# An antibody Fv against an RWD domain-containing protein

The binder covers a surface of an RWD domain-containing protein formed mainly by two helices, one near the start of the chain and one toward its end. Both mix hydrophobic and polar side chains, and around them lie a short stretch of strand, several loops and the C-terminal tail.

Target sequence: MPWSVSQRKRLDVVEKGILESYFGDKITWNDPQGKTTVELKISTNSDNHYTLRIYLPSDYPNSCPELTVASPKELKRKDGTPMNGFASDADHTYGTKDGLIKICHFHQGKWTNEYTLYQVFMKGLLWLEAYESHRQTGKPISTYLREI

Starting Fv: VH: QVQLVQSGAEVKKPGSSVKVSCKASGGIFSLDEFGWVRQAPGQGLEWVGSVIPLFEKTNYARKFQGRVTITADKSSNIAYMELTSLRFEDTAVYYCARAPPVSYDDDEPYRGFYFDVWGQGTTVTVSS VL: QSALTQPPSASGSPGQSVTISCTGTYNDLVDPIIVSWYQQHAGKVPKLMIFEDSKRPSGVPDRFSGSKSGNTASLTVSGLQAEDEADYYCSSYSQIKITWVFGGGTKLTVL

The predicted pose of the binder on its target:
């Protein structure tokens, strides 16, 4: 389904305006007329490069979007086991989408249309920093999200 | 948790420059927004500008455009504000303040965009 | 850039309620403005009292409440106490412009 007039205004004016102001050309919009995904290419503080991808639900902004790590396609724990393929509260993951790790960035029942895609990406960046701390220490990702 | 400690008081002449530092501890420095808010004697709060260190994203209030530079050093966790061409009216306490990106560790994530931690302030006096 | 207008002063007796207004010119439908409120006692640094228009940080008493309607935000202090005597500032954040604006402040006196 194509985006409605009000959804297009929200996406084209508000969300795009915010994301371009913060991230410039690091943001990519795919299929902007409907079934839209939004990608952010970014580095963590340790200068490791990732791509985060947001999948917009058909009723956005009324439902919570899904957030994945699109690159690298596989993330491993410190012990070498893959993180893809199952949900984990300790890892703040929510299974997979398209084989990609889905980050649990929001409690689904708490989403409102007052939240923005910028905030979803910032949750992703916080998760990536915590993931890298886990890689160094072996402690669960949730440990480091509380310390932020 | 997050604490902000600012550099000491400065006395400056008109036409000179001042650079105030704000050392952060706790949090993820690169992802926080560090705002500079000033307060002239007997006056209200006035936003000067902000930086997000990871992106080096800066925005300045129009009043200060061209005279202010805000920077951050990720290696030392220090944000800086430099104000040039000082005038008598620039006499104020300059606060740094942190706006968190979002919260991850609760059931109800916040949108951000509020200054929850403030530094102690740096008095800048412009006099001849 | 928009200004935020607050009354320069407000007063109430202990136990009463006082509402402080903060009026701007931004349109929420185009620029989603987010309001926060700060308390500042004389000689002290500002303290966050309300964020995201109406939410309270941990440790802020529930007698402090915030609301927003149209171009006006309000801070209500109910059950007024002597320690509530302070300056109160509203602040708005423009997500599209990535800018902050503070109101001029309101001196709250407890009679």
């Amino acid at each position: 389904m194509p985006w409605s007039v009000s959804q297009r205004k929200r996406l084209d004016v508000v969300e795009k305006g915010i994301l371009e102001s913060y991230f410039g050309d690091k943001i990519t919009w795919n299929d902007p007329q409907g079934k839209t995904t939004v990608e952010l290419k970014i580095s963590t503080n340790s200068d490791n490069h990732y791509t985060l991808r947001i999948y917009l639900p058909s009723d956005y902004p009324n439902s919570c979007p899904e957030l994945t790590v699109a690159s690298p396609k596989e993330l491993k724990r410190k012990d070498g086991t893959p993180m893809n393929g199952f949900a984990s509260d300790a890892d703040h993951t929510y299974g997979t989408k398209d084989g990609l790790i889905k980050i649990c960035h929001f409690h689904q029942g708490k989403w409102t249309n007052e939240y923005t895609l910028y905030q979803v990406f910032m949750k992703g960046l916080l998760w990536l920093e915590a993931y890298e701390s886990h890689r160094q220490t072996g402690k669960p990702i949730s440990t480091y999200l509380r310390e932020i | 948790q997050v604490q902000l400690v600012q550099s000491g008081a400065e006395v400056k002449k008109p036409g000179s420059s001042v650079k105030v530092s704000c050392k952060a501890s706790g949090g993820i420095f690169s992802l926080d927004e560090f705002g500079w808010v000033r307060q002239a004697p007997g006056q209200g709060l006035e936003w000067v500008g902000s930086v997000i260190p990871l992106f080096e994203k800066t925005n300045y209030a129009r009043k200060f455009q061209g005279r202010v530079t805000i920077t951050a050093d990720k290696s030392s966790n220090i944000a800086y504000m430099e104000l040039t061409s000082l005038r008598f009216e620039d006499t104020a306490v300059y606060y740094c303040a942190r706006a968190p990106p979002v919260s991850y560790d609760d059931d109800e994530p916040y949108r951000g965009f509020y200054f929850d931690v403030w530094g102690q302030g740096t008095t800048v006096t412009v006099s001849s | 850039q928009s200004a935020l207008t607050q009354p320069p002063s407000a007063s109430g007796s202990p136990g009463q309620s006082v509402t402080i207004s903060c009026t701007g010119t931004y349109n929420d439908l185009v620029d989603p403005i987010i309001v926060s409120w700060y308390q500042q006692h004389a000689g002290k640094v500002p303290k966050l009292m309300i964020f995201e228009d109406s939410k309270r940080p941990s440790g802020v008493p529930d007698r402090f409440s915030g609301s927003k309607s149209g171009n006006t935000a309000s801070l209500t202090v109910s059950g007024l106490q002597a320690e509530d005597e302070a300056d109160y500032y509203c602040s708005s954040y423009s997500q599209i412009k990535i800018t902050w604006v503070f109101g001029g402040g309101t001196k709250l006196t407890v009679l």

Binder residues are marked HC (heavy chain) or LC (light chain), and unmarked residues belong to the target. Numbering runs sequentially along each chain and follows no antibody scheme. All structures and effects described here come from computation, and none has been checked in the lab.

## CDR-H1 and CDR-H2 along the later helix

The first design makes the edit HC L31H in CDR-H1, where the leucine rests against Met122, Leu125 and Leu126. It is predicted to bind more weakly than the starting Fv. The histidine keeps Leu125 and reaches Glu129 but gives up Met122 and Leu126, and HC Pro101 also loses Leu126. A rigid, polar ring probably fits this hydrophobic face poorly, and a new hydrogen bond from HC Ser30 to Asn45 does not compensate.

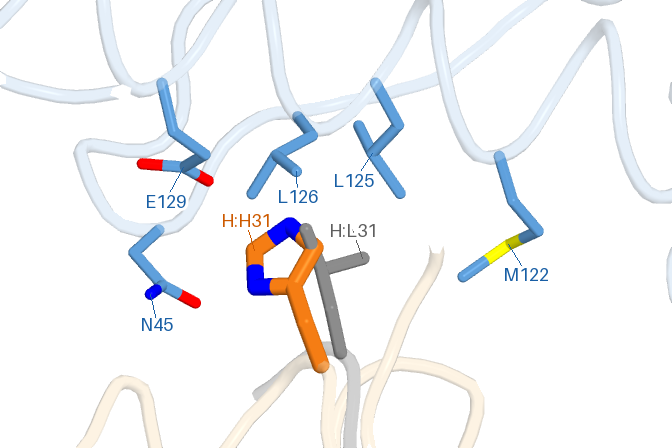
HC L31H near Met122, Leu125, Leu126 and Glu129, with the old side chain in gray, the new one in orange and target residues in blue. Dashes in these pictures mark polar contacts in a single prediction; the text goes by what most predictions agree on, which may be fewer bonds.

HC L54V shortens a CDR-H2 leucine that only grazes Ser43 and Thr44. Predicted binding stays about the same. The valine brushes Ser43 and Leu125, so one marginal contact seems to stand in for another, and the starting Fv remains the best design so far.

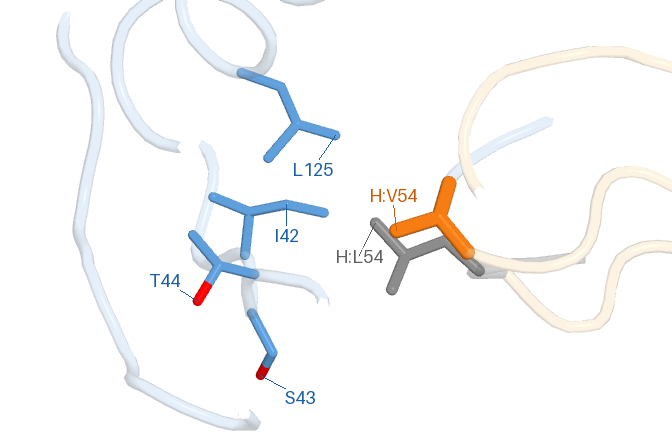
HC L54V beside Ile42, Ser43, Thr44 and Leu125.

HC G27A adds a methyl group to a CDR-H1 glycine in faint contact with Glu147. The edit is predicted to be harmless but brings no gain, and it is dropped. The alanine has no lasting contact with the target, which suggests that this position lies outside the working interface.

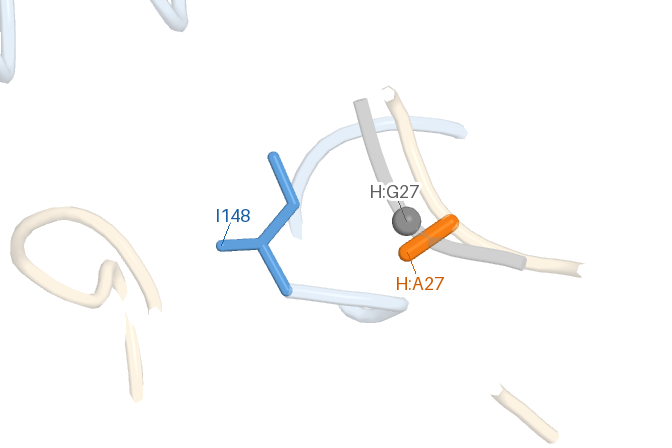
HC G27A, shown with Ile148.

Next door, HC I28F replaces an isoleucine that lies against Glu129 and Ile148. This design is predicted to bind more tightly and becomes the best design so far. The phenylalanine keeps both partners and adds Leu126, Ala130 and Tyr144. Its broad ring likely covers nonpolar surface between the helix and the tail that isoleucine cannot reach.

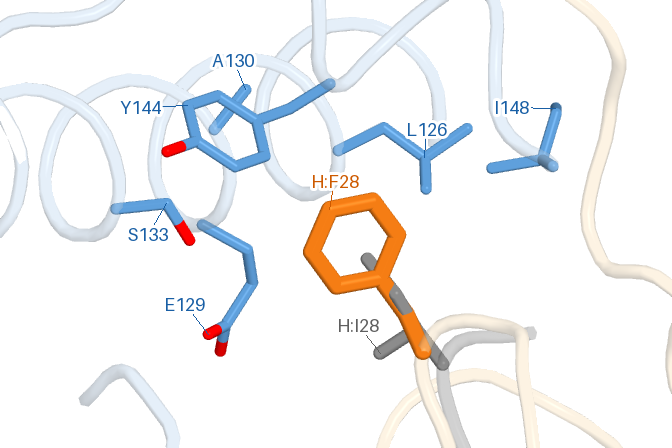
HC I28F among Leu126, Glu129, Ala130, Tyr144 and Ile148.

HC F28W and HC L31V are then made together, changing that phenylalanine and a leucine that now touches Leu125 and Leu126. The pair is predicted to be neutral and is not kept. The tryptophan holds the ring's other contacts but loses Leu126, while the valine retains both target leucines. Much the same surface appears to stay covered, though the two effects cannot be separated.

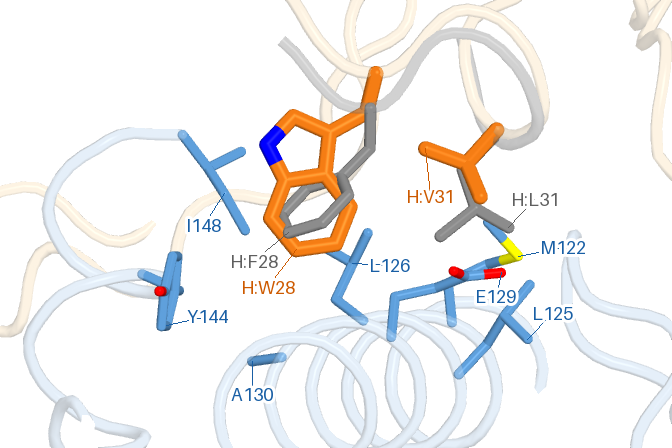
HC F28W and HC L31V with Leu125, Leu126, Glu129, Ala130, Tyr144 and Ile148.

## CDR-H3 across the helix face

One design combines HC V102S and HC F113S. The valine sits against Gln119, Met122, Lys123 and Leu126, and the phenylalanine against Tyr118 and Gln119. Together the edits are predicted to be harmful. HC Ser102 retains only Lys123, and HC Ser113 has no stable partner. Small polar side chains probably leave the helix face uncovered, but this design does not show which loss matters more.

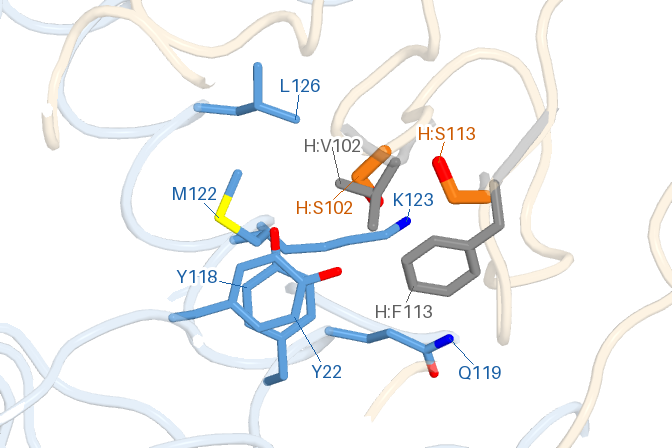
HC V102S and HC F113S facing Tyr118, Gln119, Met122, Lys123 and Leu126.

HC Y104R replaces a tyrosine that contacts His92, His105, Lys123, Leu126 and Leu145 and hydrogen-bonds to the Lys123 backbone. The prediction is essentially unchanged, so the tyrosine stays. Arginine touches only Leu126 and Glu147. Its attraction to the glutamate, along with a new hydrogen bond from HC Asp106 to His92, may offset the loss of the ring.

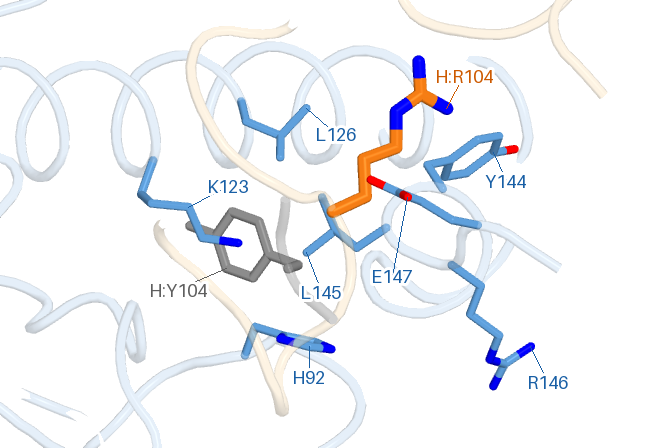
HC Y104R with His92, Lys123, Leu126, Leu145 and Glu147.

## CDR-H2 between the helices

HC F55L alters a phenylalanine that meets Phe23, Ile42, Met122 and Leu125. The edit is predicted to be helpful, and it joins HC I28F in the best design so far. The leucine settles against Tyr22 and Phe23 on the earlier helix. It touches less of the target, so contacts alone do not explain the gain; a smaller hydrophobic group may simply sit more comfortably here.

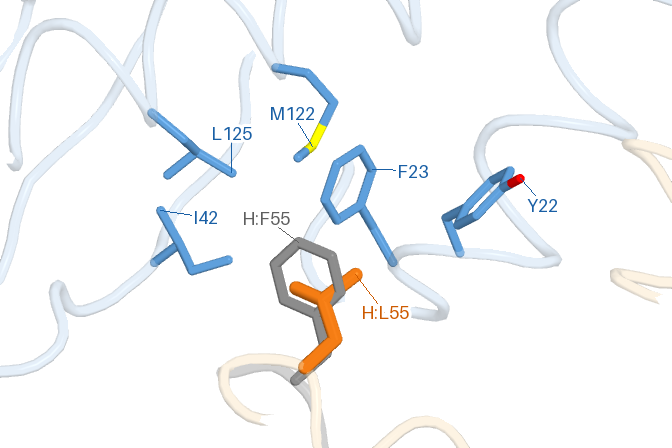
HC F55L among Tyr22, Phe23, Ile42, Met122 and Leu125.

## The patch around Lys123 and Leu126

HC F28Q and HC Y104L change two aromatic residues at once. The phenylalanine spans Leu126, Glu129, Ala130, Tyr144 and Ile148, while the tyrosine has the contacts described above, including its bond to the Lys123 backbone. Weaker binding is predicted. The glutamine merely skims Leu126. The leucine keeps most of the tyrosine's neighbours and adds Trp127, but lacks His92 and the hydrogen bond. Lost coverage at HC position 28 is a plausible cause, although either edit could contribute.

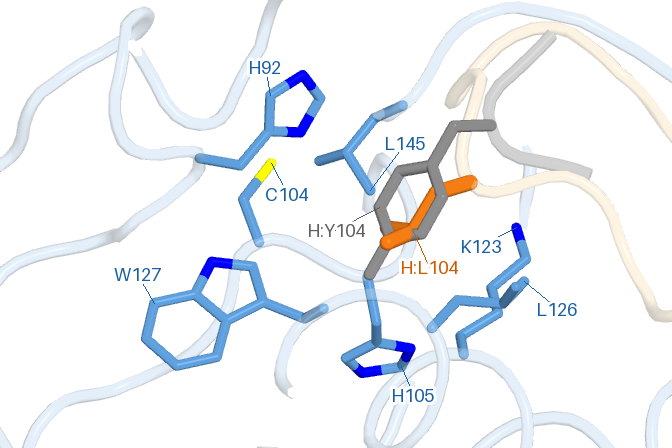
HC Y104L with His92, His105, Lys123, Leu126, Trp127 and Leu145.

HC V102S is next made alone, at a valine now touching Gln119, Met122 and Lys123. This design is predicted to bind more weakly. The serine makes no steady contact, and HC Ser103 and HC Tyr104 lose their hydrogen bonds to Lys123, although other bonds form nearby. The valine therefore seems to help seat the loop on the helix, and replacing it lowers predicted binding even with HC Phe113 intact.

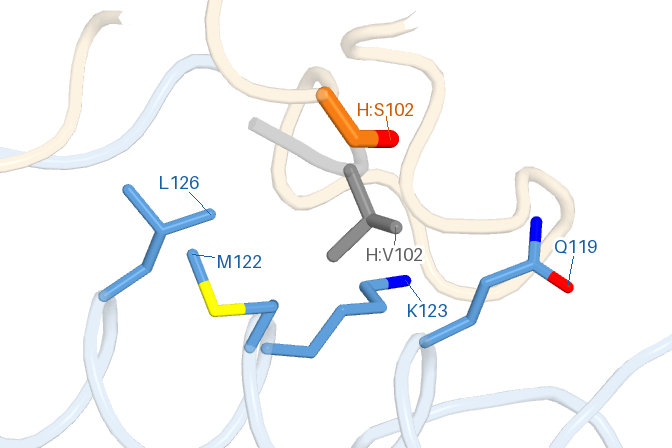
HC V102S opposite Gln119, Met122, Lys123 and Leu126.

## The strand and the edges of the site

HC L54S and HC R111S are introduced together. In the best design so far, the leucine leans on Thr44, and the CDR-H3 arginine only lightly meets Gln119. The combination is predicted to be harmful. HC Ser54 just brushes Leu125 and HC Ser111 is out of contact, while LC Lys55 gains a hydrogen bond to Tyr115. The arginine engages Glu114, Tyr115 and Gln119 in the starting Fv, so it may matter more than its light contact suggests, but neither edit is isolated.

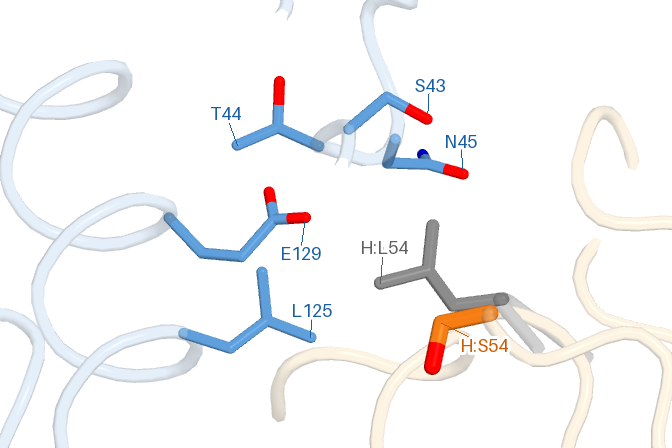
HC L54S near Ser43, Thr44, Asn45, Leu125 and Glu129.

In CDR-L3, LC I98L exchanges an isoleucine lying on Ser21 and Tyr22 for its isomer. No real change in binding is predicted, and the edit is left out. Leucine keeps both contacts, so this spot appears indifferent to where the side chain branches.

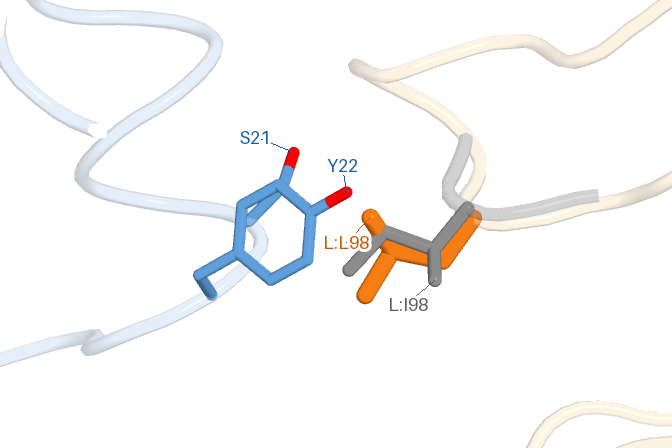
LC I98L against Ser21 and Tyr22.

## CDR-H3 near the tail

HC S103L enlarges a serine whose backbone hydrogen-bonds to Lys123. The model predicts weaker binding. The bond survives and the leucine reaches Ile148, but HC Phe28 loses that same residue. The two side chains may compete for the tail, though this is uncertain, since HC Phe28 also loses Ile148 in designs with unchanged predicted binding.

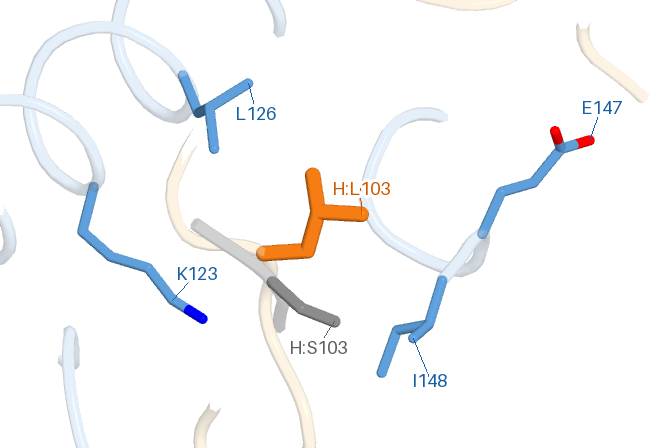
HC S103L with Lys123, Leu126, Glu147 and Ile148.

## Both helices and the light chain

HC L31K is paired with LC I96L. The HC leucine contacts Met122, Leu125, Leu126 and Glu129, while the CDR-L3 isoleucine touches Ile18 and bonds to Ser21 through its backbone. The pair is predicted to bind more tightly, and both edits enter the best design so far.

HC Lys31 lies along Leu126 and Ile148, and LC Leu96 adds Gly17 to its existing contacts. HC Phe28 and HC Leu54 now meet Asn45, and HC Ser30 hydrogen-bonds to it. Unlike histidine, lysine has a flexible hydrocarbon stem that can cover hydrophobic surface while leaving its charge exposed. That may be why it is accommodated, but the gain cannot be assigned to either edit.

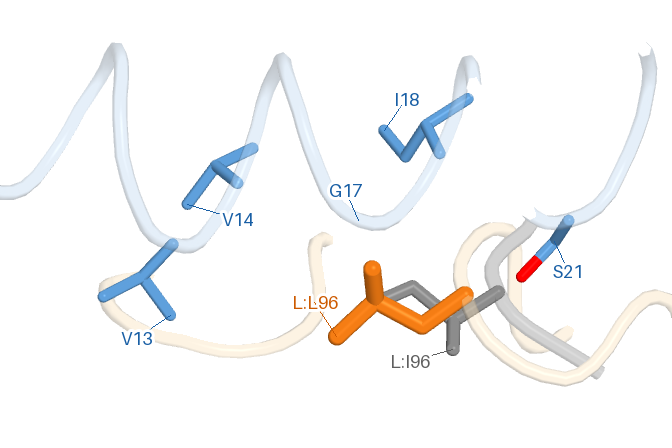
LC I96L beside Val14, Gly17, Ile18 and Ser21.

The next design carries HC F113M and LC Q95K, replacing a phenylalanine against Tyr118 and a CDR-L3 glutamine against Ile18. It is predicted to bind far more weakly. The methionine finds no steady partner, and the lysine leaves Ile18 for glancing contact with Tyr22, Thr116 and Gln119. HC Leu55 also loses Tyr118. Removing an aromatic contact and putting a charge near the seam between the helices could each be costly.

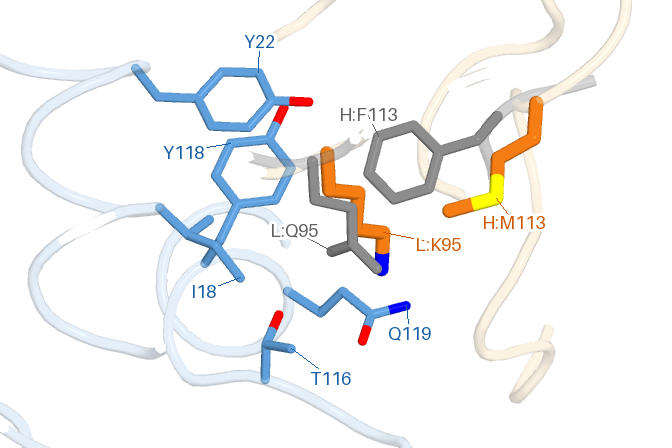
LC Q95K and HC F113M with Ile18, Tyr22, Thr116, Tyr118 and Gln119.

## The tip and flank of CDR-H3

HC D107W replaces an aspartate whose backbone hydrogen-bonds to Lys110. This edit is predicted to be harmful. The tryptophan lies against His107 and Lys110, and its backbone bonds to Tyr115 instead. Elsewhere, HC Val102 loses Gln119 and HC Leu55 loses Tyr118. The bulky ring may shift the loop, and the edit also removes a negative charge that plausibly suits the nearby lysine.

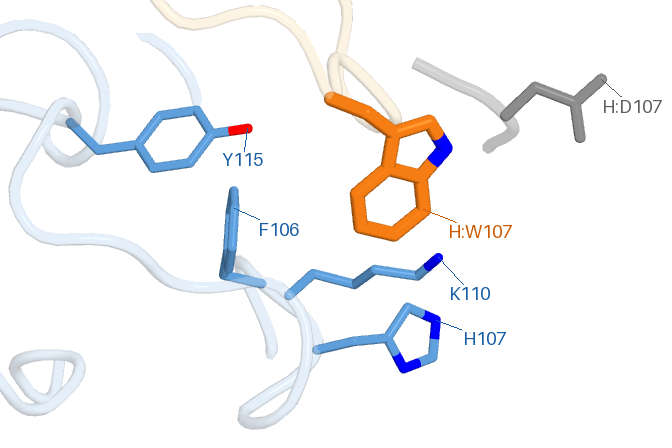
HC D107W with Phe106, His107, Lys110 and Tyr115, with the old binder laid onto the new pose.

HC V102L lengthens the valine, which at this stage touches Gln119 and Lys123. Predicted binding falls sharply. Leucine has the same partners, so its own contacts do not explain the drop, but HC Arg111 loses a hydrogen bond to the Glu114 backbone and HC Leu55 loses Tyr118. Taken with the serine result, this suggests a space that needs filling yet has little room to spare.

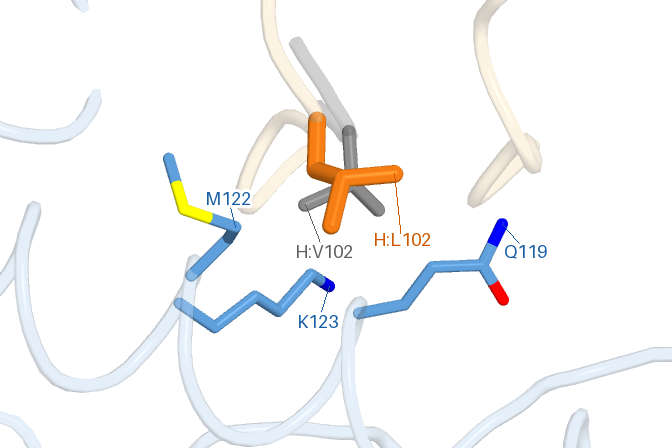
HC V102L facing Gln119, Met122 and Lys123.

## The complete interface

The best design overall carries HC I28F, HC L31K, HC F55L and LC I96L. It is predicted to bind far more tightly than the starting Fv, and its interface is modelled with confidence.

Final Fv: VH: QVQLVQSGAEVKKPGSSVKVSCKASGGFFSKDEFGWVRQAPGQGLEWVGSVIPLLEKTNYARKFQGRVTITADKSSNIAYMELTSLRFEDTAVYYCARAPPVSYDDDEPYRGFYFDVWGQGTTVTVSS VL: QSALTQPPSASGSPGQSVTISCTGTYNDLVDPIIVSWYQQHAGKVPKLMIFEDSKRPSGVPDRFSGSKSGNTASLTVSGLQAEDEADYYCSSYSQLKITWVFGGGTKLTVL

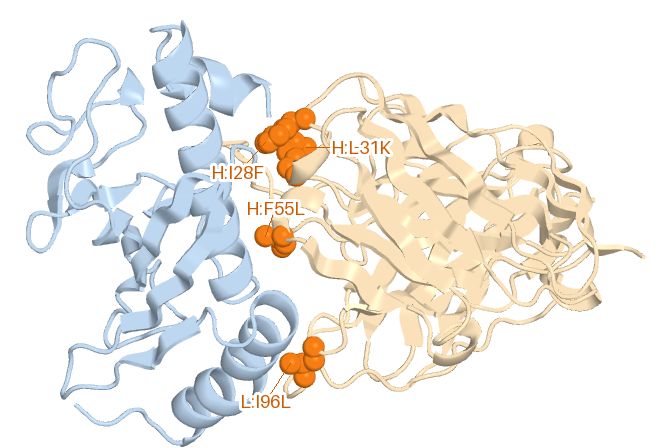
The whole final complex, with the target in pale blue, the binder in pale orange and side chains that differ from the start as orange spheres.

## What this target wants from a binder

The predictions favor well-fitted hydrophobic cover along the helix from Tyr118 to Glu129. HC position 28 does best with an aromatic ring near Glu129, HC position 55 prefers leucine to phenylalanine beside Phe23, and HC position 102 prefers valine to both serine and leucine against Gln119 and Lys123. HC Phe113 on Tyr118, LC Gln95 on Ile18 and HC Arg111 near Tyr115 look worth keeping, though each is changed only as part of a pair.

HC Lys31 and LC Leu96 are favored together, with LC Leu96 covering Gly17 and Ile18 on the earlier helix. There is some freedom elsewhere: alanine at HC position 27, valine at HC 54, arginine at HC 104 and leucine at LC 98 are all tolerated in the models.

The predictions argue against histidine at HC position 31, against trimming hydrophobic contacts down to small polar side chains, and against extra bulk at HC positions 102, 103 and 107. In that part of CDR-H3 they favor the original valine, serine and aspartate, with the loop's backbone bonded to Lys123 and Lys110.